An aspartate sits between a lysine and a leucine on one helix of our target, the bacterial DUF3870 domain-containing protein. Around it, helices, strands and loops offer a mix of charges and greasy side chains.

Target: MKEIKTVYFISYAKLPNNTSAGALLDYIGLGLYIDYQSGMIEDVAITLLTDEAKLYLKDLMVGFNLHERPLDELVQRIEFHYHGMSQKAIIVVLKAVYERYCHWKKENPTI

Starting antibody Fv: VH: QVQLVQSGAEVRKPGASVKVSCKASGDFFGDAAISWVRQAPGQGLEWMGGIIPSKGTINYAQAFQGRVTITANESTSTAYMELSSLRSEDTAIYYCARSLRSQNFFAYWGAGTLVTVSS VL: DIQMTQSPSTLSASIGDRVTITCRASEGISSYLAWYQQKPGKAPKLLIYKAKWLFSGAPSRFSGSGSGTDFTLTISSLQPDDFATYYCQQYYSYPFTFGGGTKLEIK

The two are predicted to dock like this:
Amino acid sequence: MKEIKTVYFISYAKLPNNTSAGALLDYIGLGLYIDYQSGMIEDVAITLLTDEAKLYLKDLMVGFNLHERPLDELVQRIEFHYHGMSQKAIIVVLKAVYERYCHWKKENPTI
Amino acid sequence: QVQLVQSGAEVRKPGASVKVSCKASGDFFGDAAISWVRQAPGQGLEWMGGIIPSKGTINYAQAFQGRVTITANESTSTAYMELSSLRSEDTAIYYCARSLRSQNFFAYWGAGTLVTVSS
Amino acid sequence: DIQMTQSPSTLSASIGDRVTITCRASEGISSYLAWYQQKPGKAPKLLIYKAKWLFSGAPSRFSGSGSGTDFTLTISSLQPDDFATYYCQQYYSYPFTFGGGTKLEIK
Repeated sequence: MKEIKTVYFISYAKLPNNTSAGALLDYIGLGLYIDYQSGMIEDVAITLLTDEAKLYLKDLMVGFNLHERPLDELVQRIEFHYHGMSQKAIIVVLKAVYERYCHWKKENPTI
Repeated sequence: QVQLVQSGAEVRKPGASVKVSCKASGDFFGDAAISWVRQAPGQGLEWMGGIIPSKGTINYAQAFQGRVTITANESTSTAYMELSSLRSEDTAIYYCARSLRSQNFFAYWGAGTLVTVSS
Repeated sequence: DIQMTQSPSTLSASIGDRVTITCRASEGISSYLAWYQQKPGKAPKLLIYKAKWLFSGAPSRFSGSGSGTDFTLTISSLQPDDFATYYCQQYYSYPFTFGGGTKLEIK
């Protein structure tokens, strides 16, 4: 019986001044809850967006497998489906989170 | 990887009740929906109801309203389904299934529990 | 309740064939549709969620399409492991409902 199998990685990116979120706060955060054995994204945390936008982005990302599929497929999913002003910032943060996860995973190969 | 371990096969007489358990491994037990789905011999799949343990949110299919009770114990990571007033038509395999957080598709499935109702 | 109608109920095909299974909802479900595979004596296994996204562990030869009321599951090149029964399921509104299933048999 396994007790804990997720890791959480979060990064932030600065928002352009001309977004509604940028007018209130300067940063957007994206966090991924990752099952490190399978590579599946179990949940996503997102700051500053409306509840509807957060749910839409979760629908795009939750269930994606970071070990089985290249990150570019998830990036393309966001590019095609999410046309908010924060799109580029979200993609930048997603790539940063992915790189940190991959580095951590490389440093922990026996898991 | 999430595993769902169900209790063993049950035999009951008509009019009795049965309680099936589903012990989940993995993270987020309280935040993910646990559903019960049955399959009569040679038939398709039928959703009976589900629970989100941390929220106490419970939904039942209308066909089972009044006969099914779904509960969960977060400390043991176990969900339960009790079906009362059993009839021979209730003979089926009863599956538990678990979603991911904030999702309602059935990502993980137990192996099923055969419940046989016979006189 | 939202009725899910699958067709065909039985499909015969050969290894290497392209196979298409359809599912129709009685009212709009947006893209909240899942596809499951079930082999005899086994629990169902999730293949596709949100109408088109391949779930972890599902082979890439499976794909899904559709939105609203009309949905398809496609197997691009049938393999021996793919002979099973397939179910669609809407998770748009309670009660969640399944299609009647499509049994995929070897020709």

HC and LC denote the binder's heavy and light chains, each numbered sequentially. All structures and binding effects here are computed, and only experiments could confirm them. The starting design has no reliably predicted pose.

Q: Which way, if any, would HC Leu100 to Glu move binding?

A: Downward, in the prediction. This replacement puts a charge in place of a hydrophobic side chain in CDR-H3. Neither version docks convincingly, so contacts cannot explain the drop. We keep the starting design.

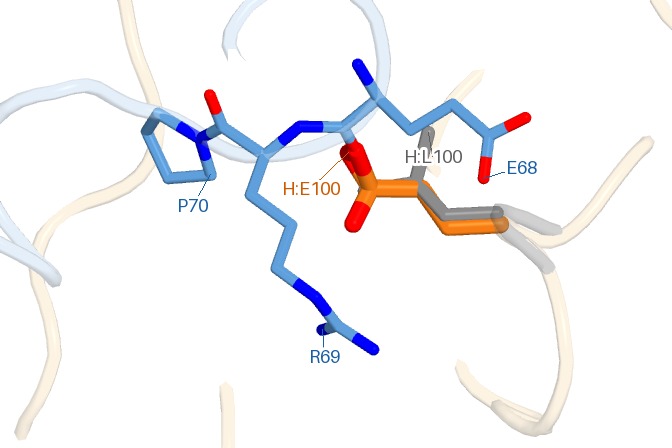
HC Leu100 to Glu near target Glu68, Arg69 and Pro70, with the old binder laid onto the new pose (old side chain gray, new orange, target blue). Only one of the repeated predictions is pictured each time, with dashes for its possible hydrogen bonds; the text goes by what most predictions agree on, which may be fewer bonds.

Q: Before we order HC Ser102 to His, does it hurt binding?

A: No, it is predicted to help greatly. A credible pose appears, with this CDR-H3 histidine hydrogen bonding to target Asp43 and resting against target Lys58. Its ring, larger than serine, plausibly reaches both. This becomes the best design so far.

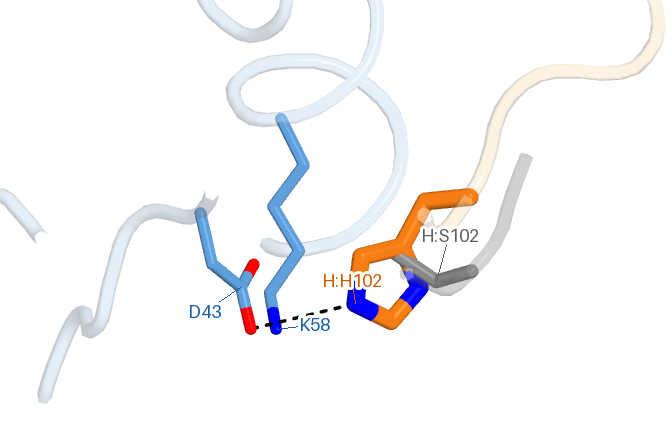
HC Ser102 to His, with target Asp43 and Lys58.

Q: With LC Tyr32 to His and LC Trp53 to Met, does the variant hold on as well as before?

A: No, its modelled hold is far weaker. Tyr32 in CDR-L1 had a hydrogen bond to target Asp59, while Trp53 in CDR-L2 lay against target Leu60 and Arg77. Now no dependable pose remains. Either replacement could be responsible, and both are dropped.

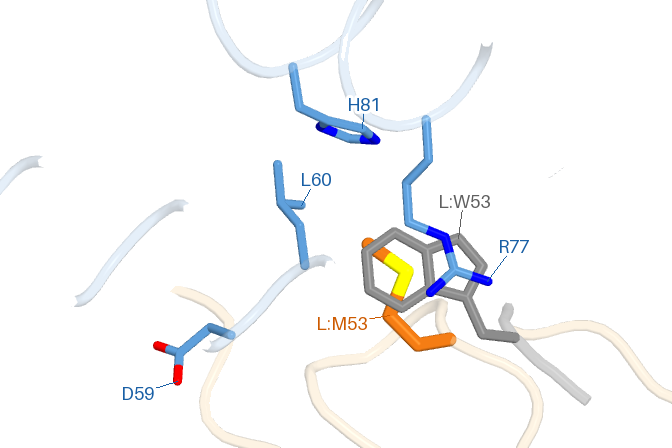
LC Trp53 to Met, with target Asp59, Leu60, Arg77 and His81.

Q: Would HC Gln103 to Lys be a step backward?

A: Yes, a large one by prediction. This CDR-H3 glutamine hydrogen bonds to the backbone of target Asp59 and Val62 and nestles against Val62. Lysine lacks the amide that probably makes that fit possible, and the pose becomes uncertain. Glutamine stays.

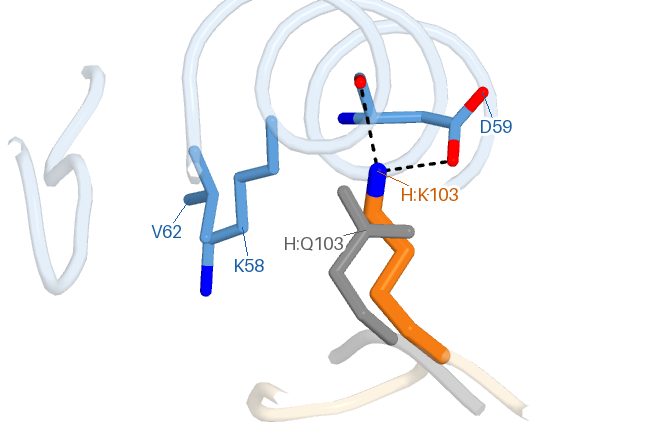
HC Gln103 to Lys, with target Lys58, Asp59 and Val62.

Q: Where would HC Gln103 to Arg take binding?

A: Sharply downward, as computed, again without a trustworthy pose. Arginine has plenty of hydrogen bond donors, but its length and charge may not suit glutamine's place against the target backbone. We keep glutamine.

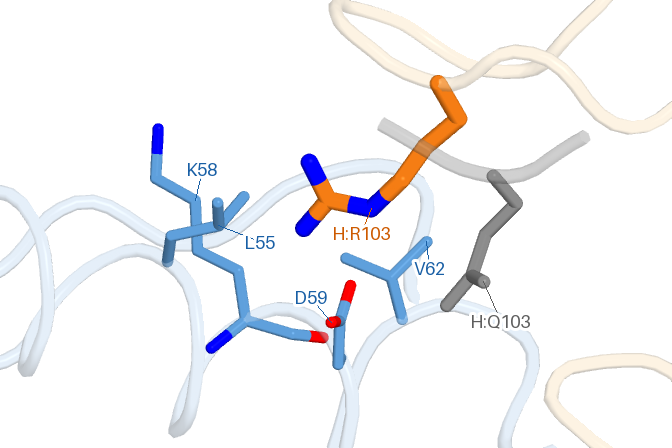
HC Gln103 to Arg, with target Leu55, Lys58, Asp59 and Val62.

Q: Suppose we order HC Phe28 to Tyr together with LC Leu54 to Tyr. Does binding suffer?

A: No, predicted binding improves. In CDR-H1, Phe28 touched target Thr6 and Glu42, whereas Tyr28 keeps only Glu42. In CDR-L2, Leu54 merely grazed target Arg69, whereas Tyr54 lies against it, as aromatic rings often do with arginine. The gain comes although HC Asp27 loses its hydrogen bond to the target Lys5 backbone and LC Ser56 loses touch with target Asn65 and Glu68. The pair shares the credit and enters the best design so far.

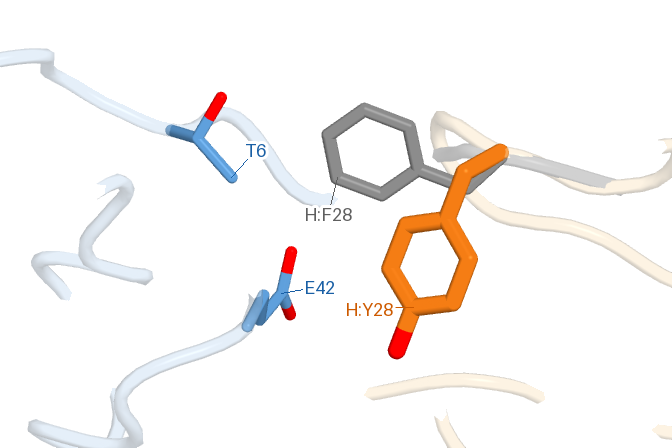
HC Phe28 to Tyr, with target Thr6 and Glu42.

Q: Does the HC Asp27 to Ser variant keep its grip?

A: Yes, about equally well in the model. In CDR-H1, an aspartate close to the like charge of target Glu42 gives way to a serine that hydrogen bonds to it. That sounds favorable, yet brings no clear gain, so Asp27 remains.

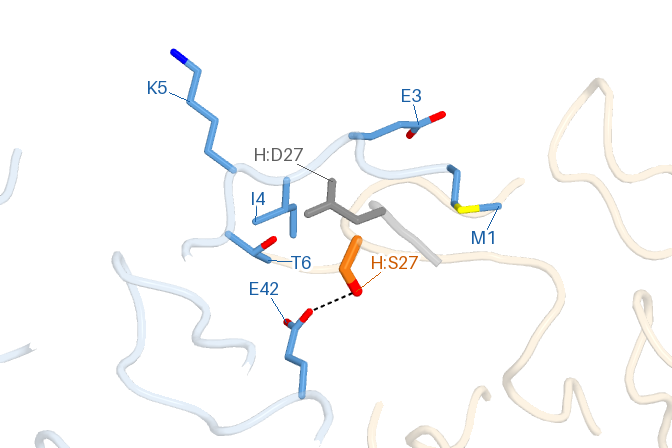
HC Asp27 to Ser, with target Ile4, Lys5, Thr6 and Glu42.

Q: Would LC Trp53 to Gln set this binder back?

A: Yes, predicted binding worsens greatly. Glutamine still touches target Arg77 and even hydrogen bonds to it, but loses tryptophan's contact with target Leu60. A broad ring covering both residues seems worth more than the new bond, and we retain it.

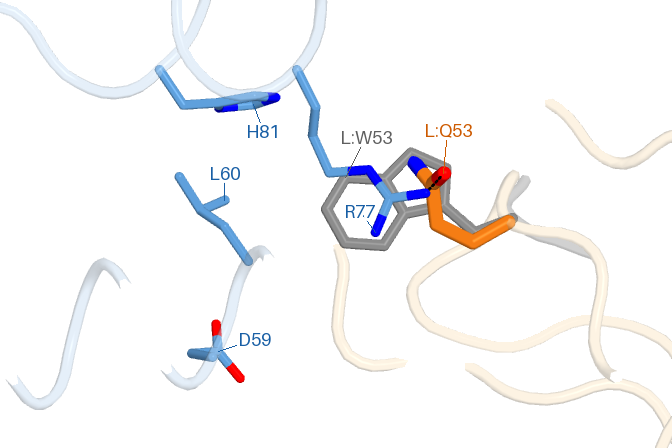
LC Trp53 to Gln, with target Asp59, Leu60, Arg77 and His81.

Q: In what direction would LC Tyr49 to Phe plus LC Tyr54 to Leu move binding?

A: Far downward, the prediction says. Framework position 49 still meets target Gly63, position 54 still meets target Arg69, and HC Asp27 gains a contact with target Ile4. These contacts do not explain the fall, and neither replacement is kept.

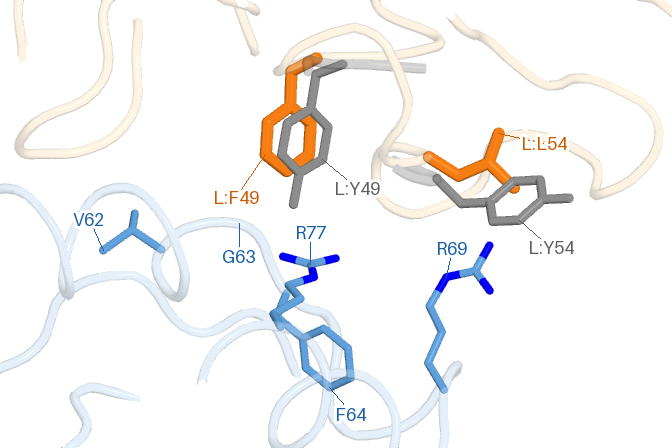
LC Tyr49 to Phe and LC Tyr54 to Leu, with target Gly63, Arg69 and Arg77.

Q: Before LC Lys50 to Arg goes on the order sheet, does it harm binding?

A: No, it is expected to help. Both side chains form a salt bridge from CDR-L2 to target Asp59. Arginine's flat, forked tip may engage the carboxylate better, though the contacts alone show no difference. Arg50 joins the best design so far.

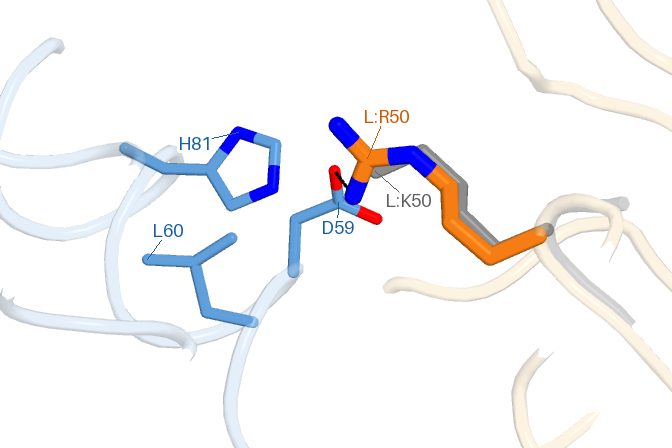
LC Lys50 to Arg, with target Asp59, Leu60 and His81.

Q: Does the LC Tyr32 to Asn variant hold the target as firmly?

A: No, far less firmly in the model. Asparagine is polar but probably too short to reach target Asp59, and it finds no stable partner. HC Gln103 also loses its close fit against target Val62. Tyrosine stays.

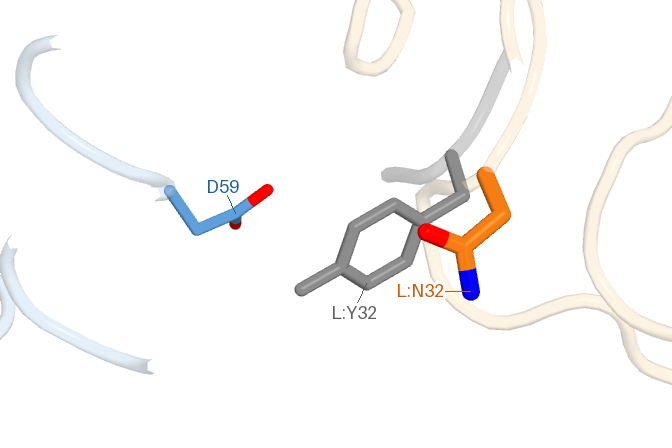
LC Tyr32 to Asn, with target Asp59.

Q: Would HC Gln103 to Phe with LC Tyr32 to Lys be a step backward?

A: Yes, a large predicted one, leaving no reliable pose. Phenylalanine's ring cannot make glutamine's hydrogen bonds to the target backbone. Lysine might in principle pair with target Asp59, as tyrosine did, but it does not rescue this variant. We cannot divide the blame, and keep neither.

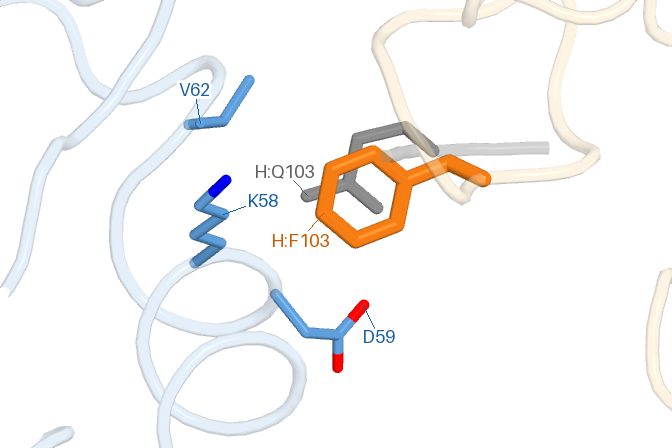
HC Gln103 to Phe, with target Lys58, Asp59 and Val62.

Q: Which way does LC Tyr49 to Phe move binding on its own?

A: Neither way; computed binding stays about level. In the current design, Tyr49 hydrogen bonds to target Arg77 and the Gly63 backbone, while phenylalanine simply rests on Gly63. The hydroxyl seems dispensable, though we keep Tyr49. This points to LC Tyr54 to Leu as the likelier cause of the earlier pair's fall, although that variant predates Arg50.

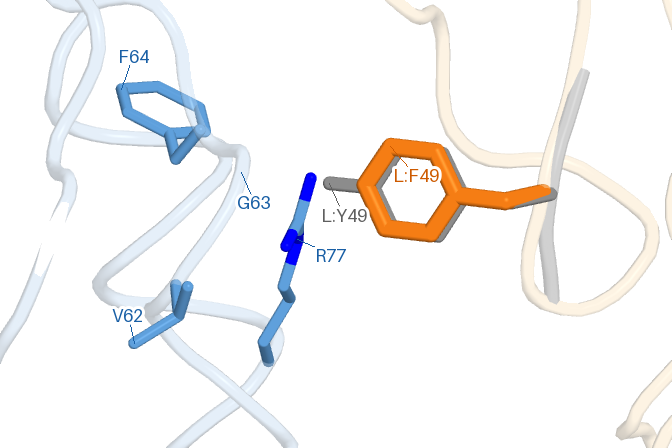
LC Tyr49 to Phe, with target Val62, Gly63, Phe64 and Arg77.

Q: If we order HC His102 to Asp, does binding suffer?

A: Yes, severely, by prediction. Aspartate keeps contact with target Lys58 and adds a salt bridge to it, and LC Tyr49 gains a hydrogen bond to the target Val62 backbone. But the bond to target Asp43 goes, as do HC Gln103's contacts with target Asp59 and Val62. A negative charge near Asp43 may displace the loop. Histidine stays.

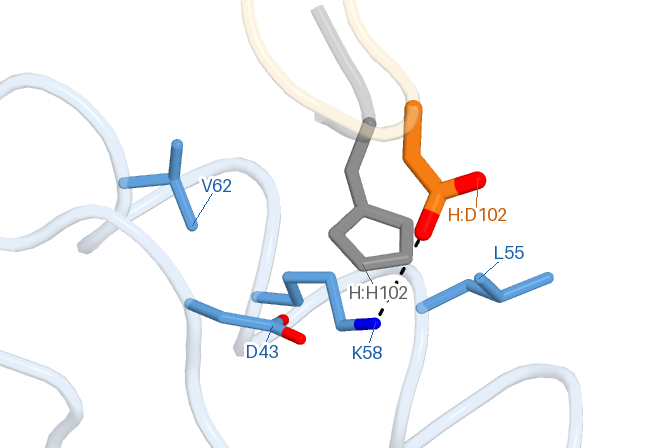
HC His102 to Asp, with target Asp43, Leu55, Lys58 and Val62.

Q: Does the LC Tyr32 to Phe variant hold on just as well?

A: No, its predicted grip is much weaker. Without the hydroxyl, the ring only brushes target Asp59, and a new hydrogen bond from LC Ser56 to target Glu68 does not compensate. Unlike the hydroxyl at LC position 49, this one appears crucial, so it stays.

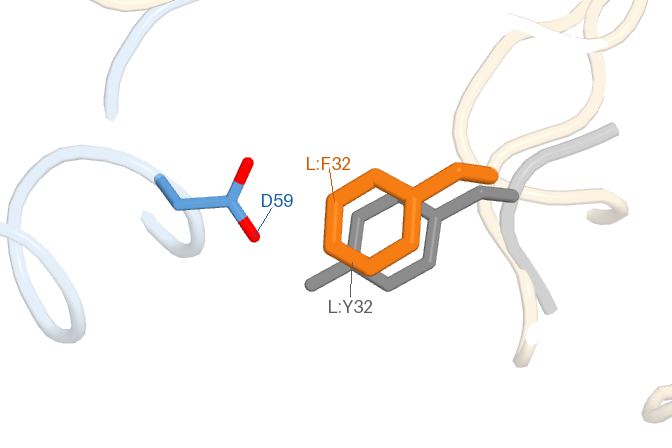
LC Tyr32 to Phe, with target Asp59.

Q: Would HC Gln103 to Trp with LC Phe55 to Ile lose us ground?

A: Yes, a great deal in the model, and no convincing pose survives. Tryptophan may be too bulky for glutamine's place against the target backbone, while isoleucine removes the CDR-L2 ring that lay on target Met40. Their effects cannot be separated, and both are dropped.

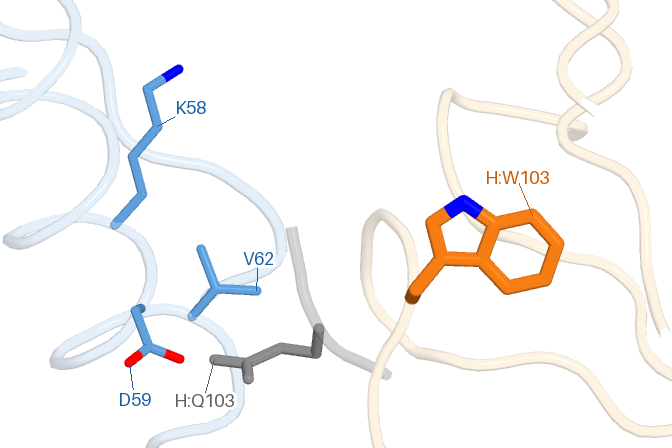
HC Gln103 to Trp, with target Lys58, Asp59 and Val62, the variant laid onto the earlier design's pose.

The best design overall carries HC Phe28 to Tyr, HC Ser102 to His, LC Lys50 to Arg and LC Leu54 to Tyr. It has a confidently modelled interface and is predicted to bind far better than the start.

Final design: VH: QVQLVQSGAEVRKPGASVKVSCKASGDYFGDAAISWVRQAPGQGLEWMGGIIPSKGTINYAQAFQGRVTITANESTSTAYMELSSLRSEDTAIYYCARSLRHQNFFAYWGAGTLVTVSS VL: DIQMTQSPSTLSASIGDRVTITCRASEGISSYLAWYQQKPGKAPKLLIYRAKWYFSGAPSRFSGSGSGTDFTLTISSLQPDDFATYYCQQYYSYPFTFGGGTKLEIK

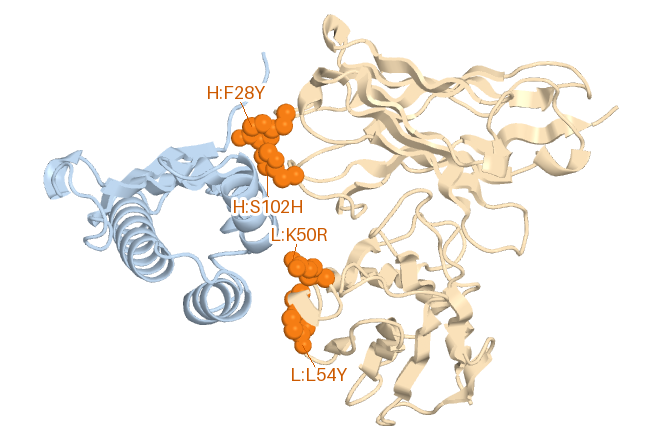
The whole final complex, target pale blue and binder pale orange, with side chains that differ from the start as orange spheres.

So what does this target want? The predictions favor surrounding target Asp59 with a tyrosine hydroxyl at LC 32, an arginine at LC 50, and a glutamine at HC 103 that bonds to the backbone there and at Val62. They favor histidine at HC 102, spanning target Asp43 and Lys58, beside HC Arg101, which forms a salt bridge to Asp43.

Around this polar center, they favor broad or greasy side chains: LC Trp53 over target Leu60 and Arg77, probably LC Tyr54 against Arg69, LC Phe55 on Met40, and HC Leu100 on Met40 and Val62. HC Tyr28 meets target Glu42, though its own contribution is unresolved. There is some latitude at HC 27, which accepts serine, and LC 49, which accepts phenylalanine.

The predictions argue against acids at HC 100 or 102, long positive side chains and probably bulky rings at HC 103, losing the hydroxyl at LC 32, and shrinking LC Trp53. Here, a new hydrogen bond or salt bridge is no modelled gain when it costs those central contacts.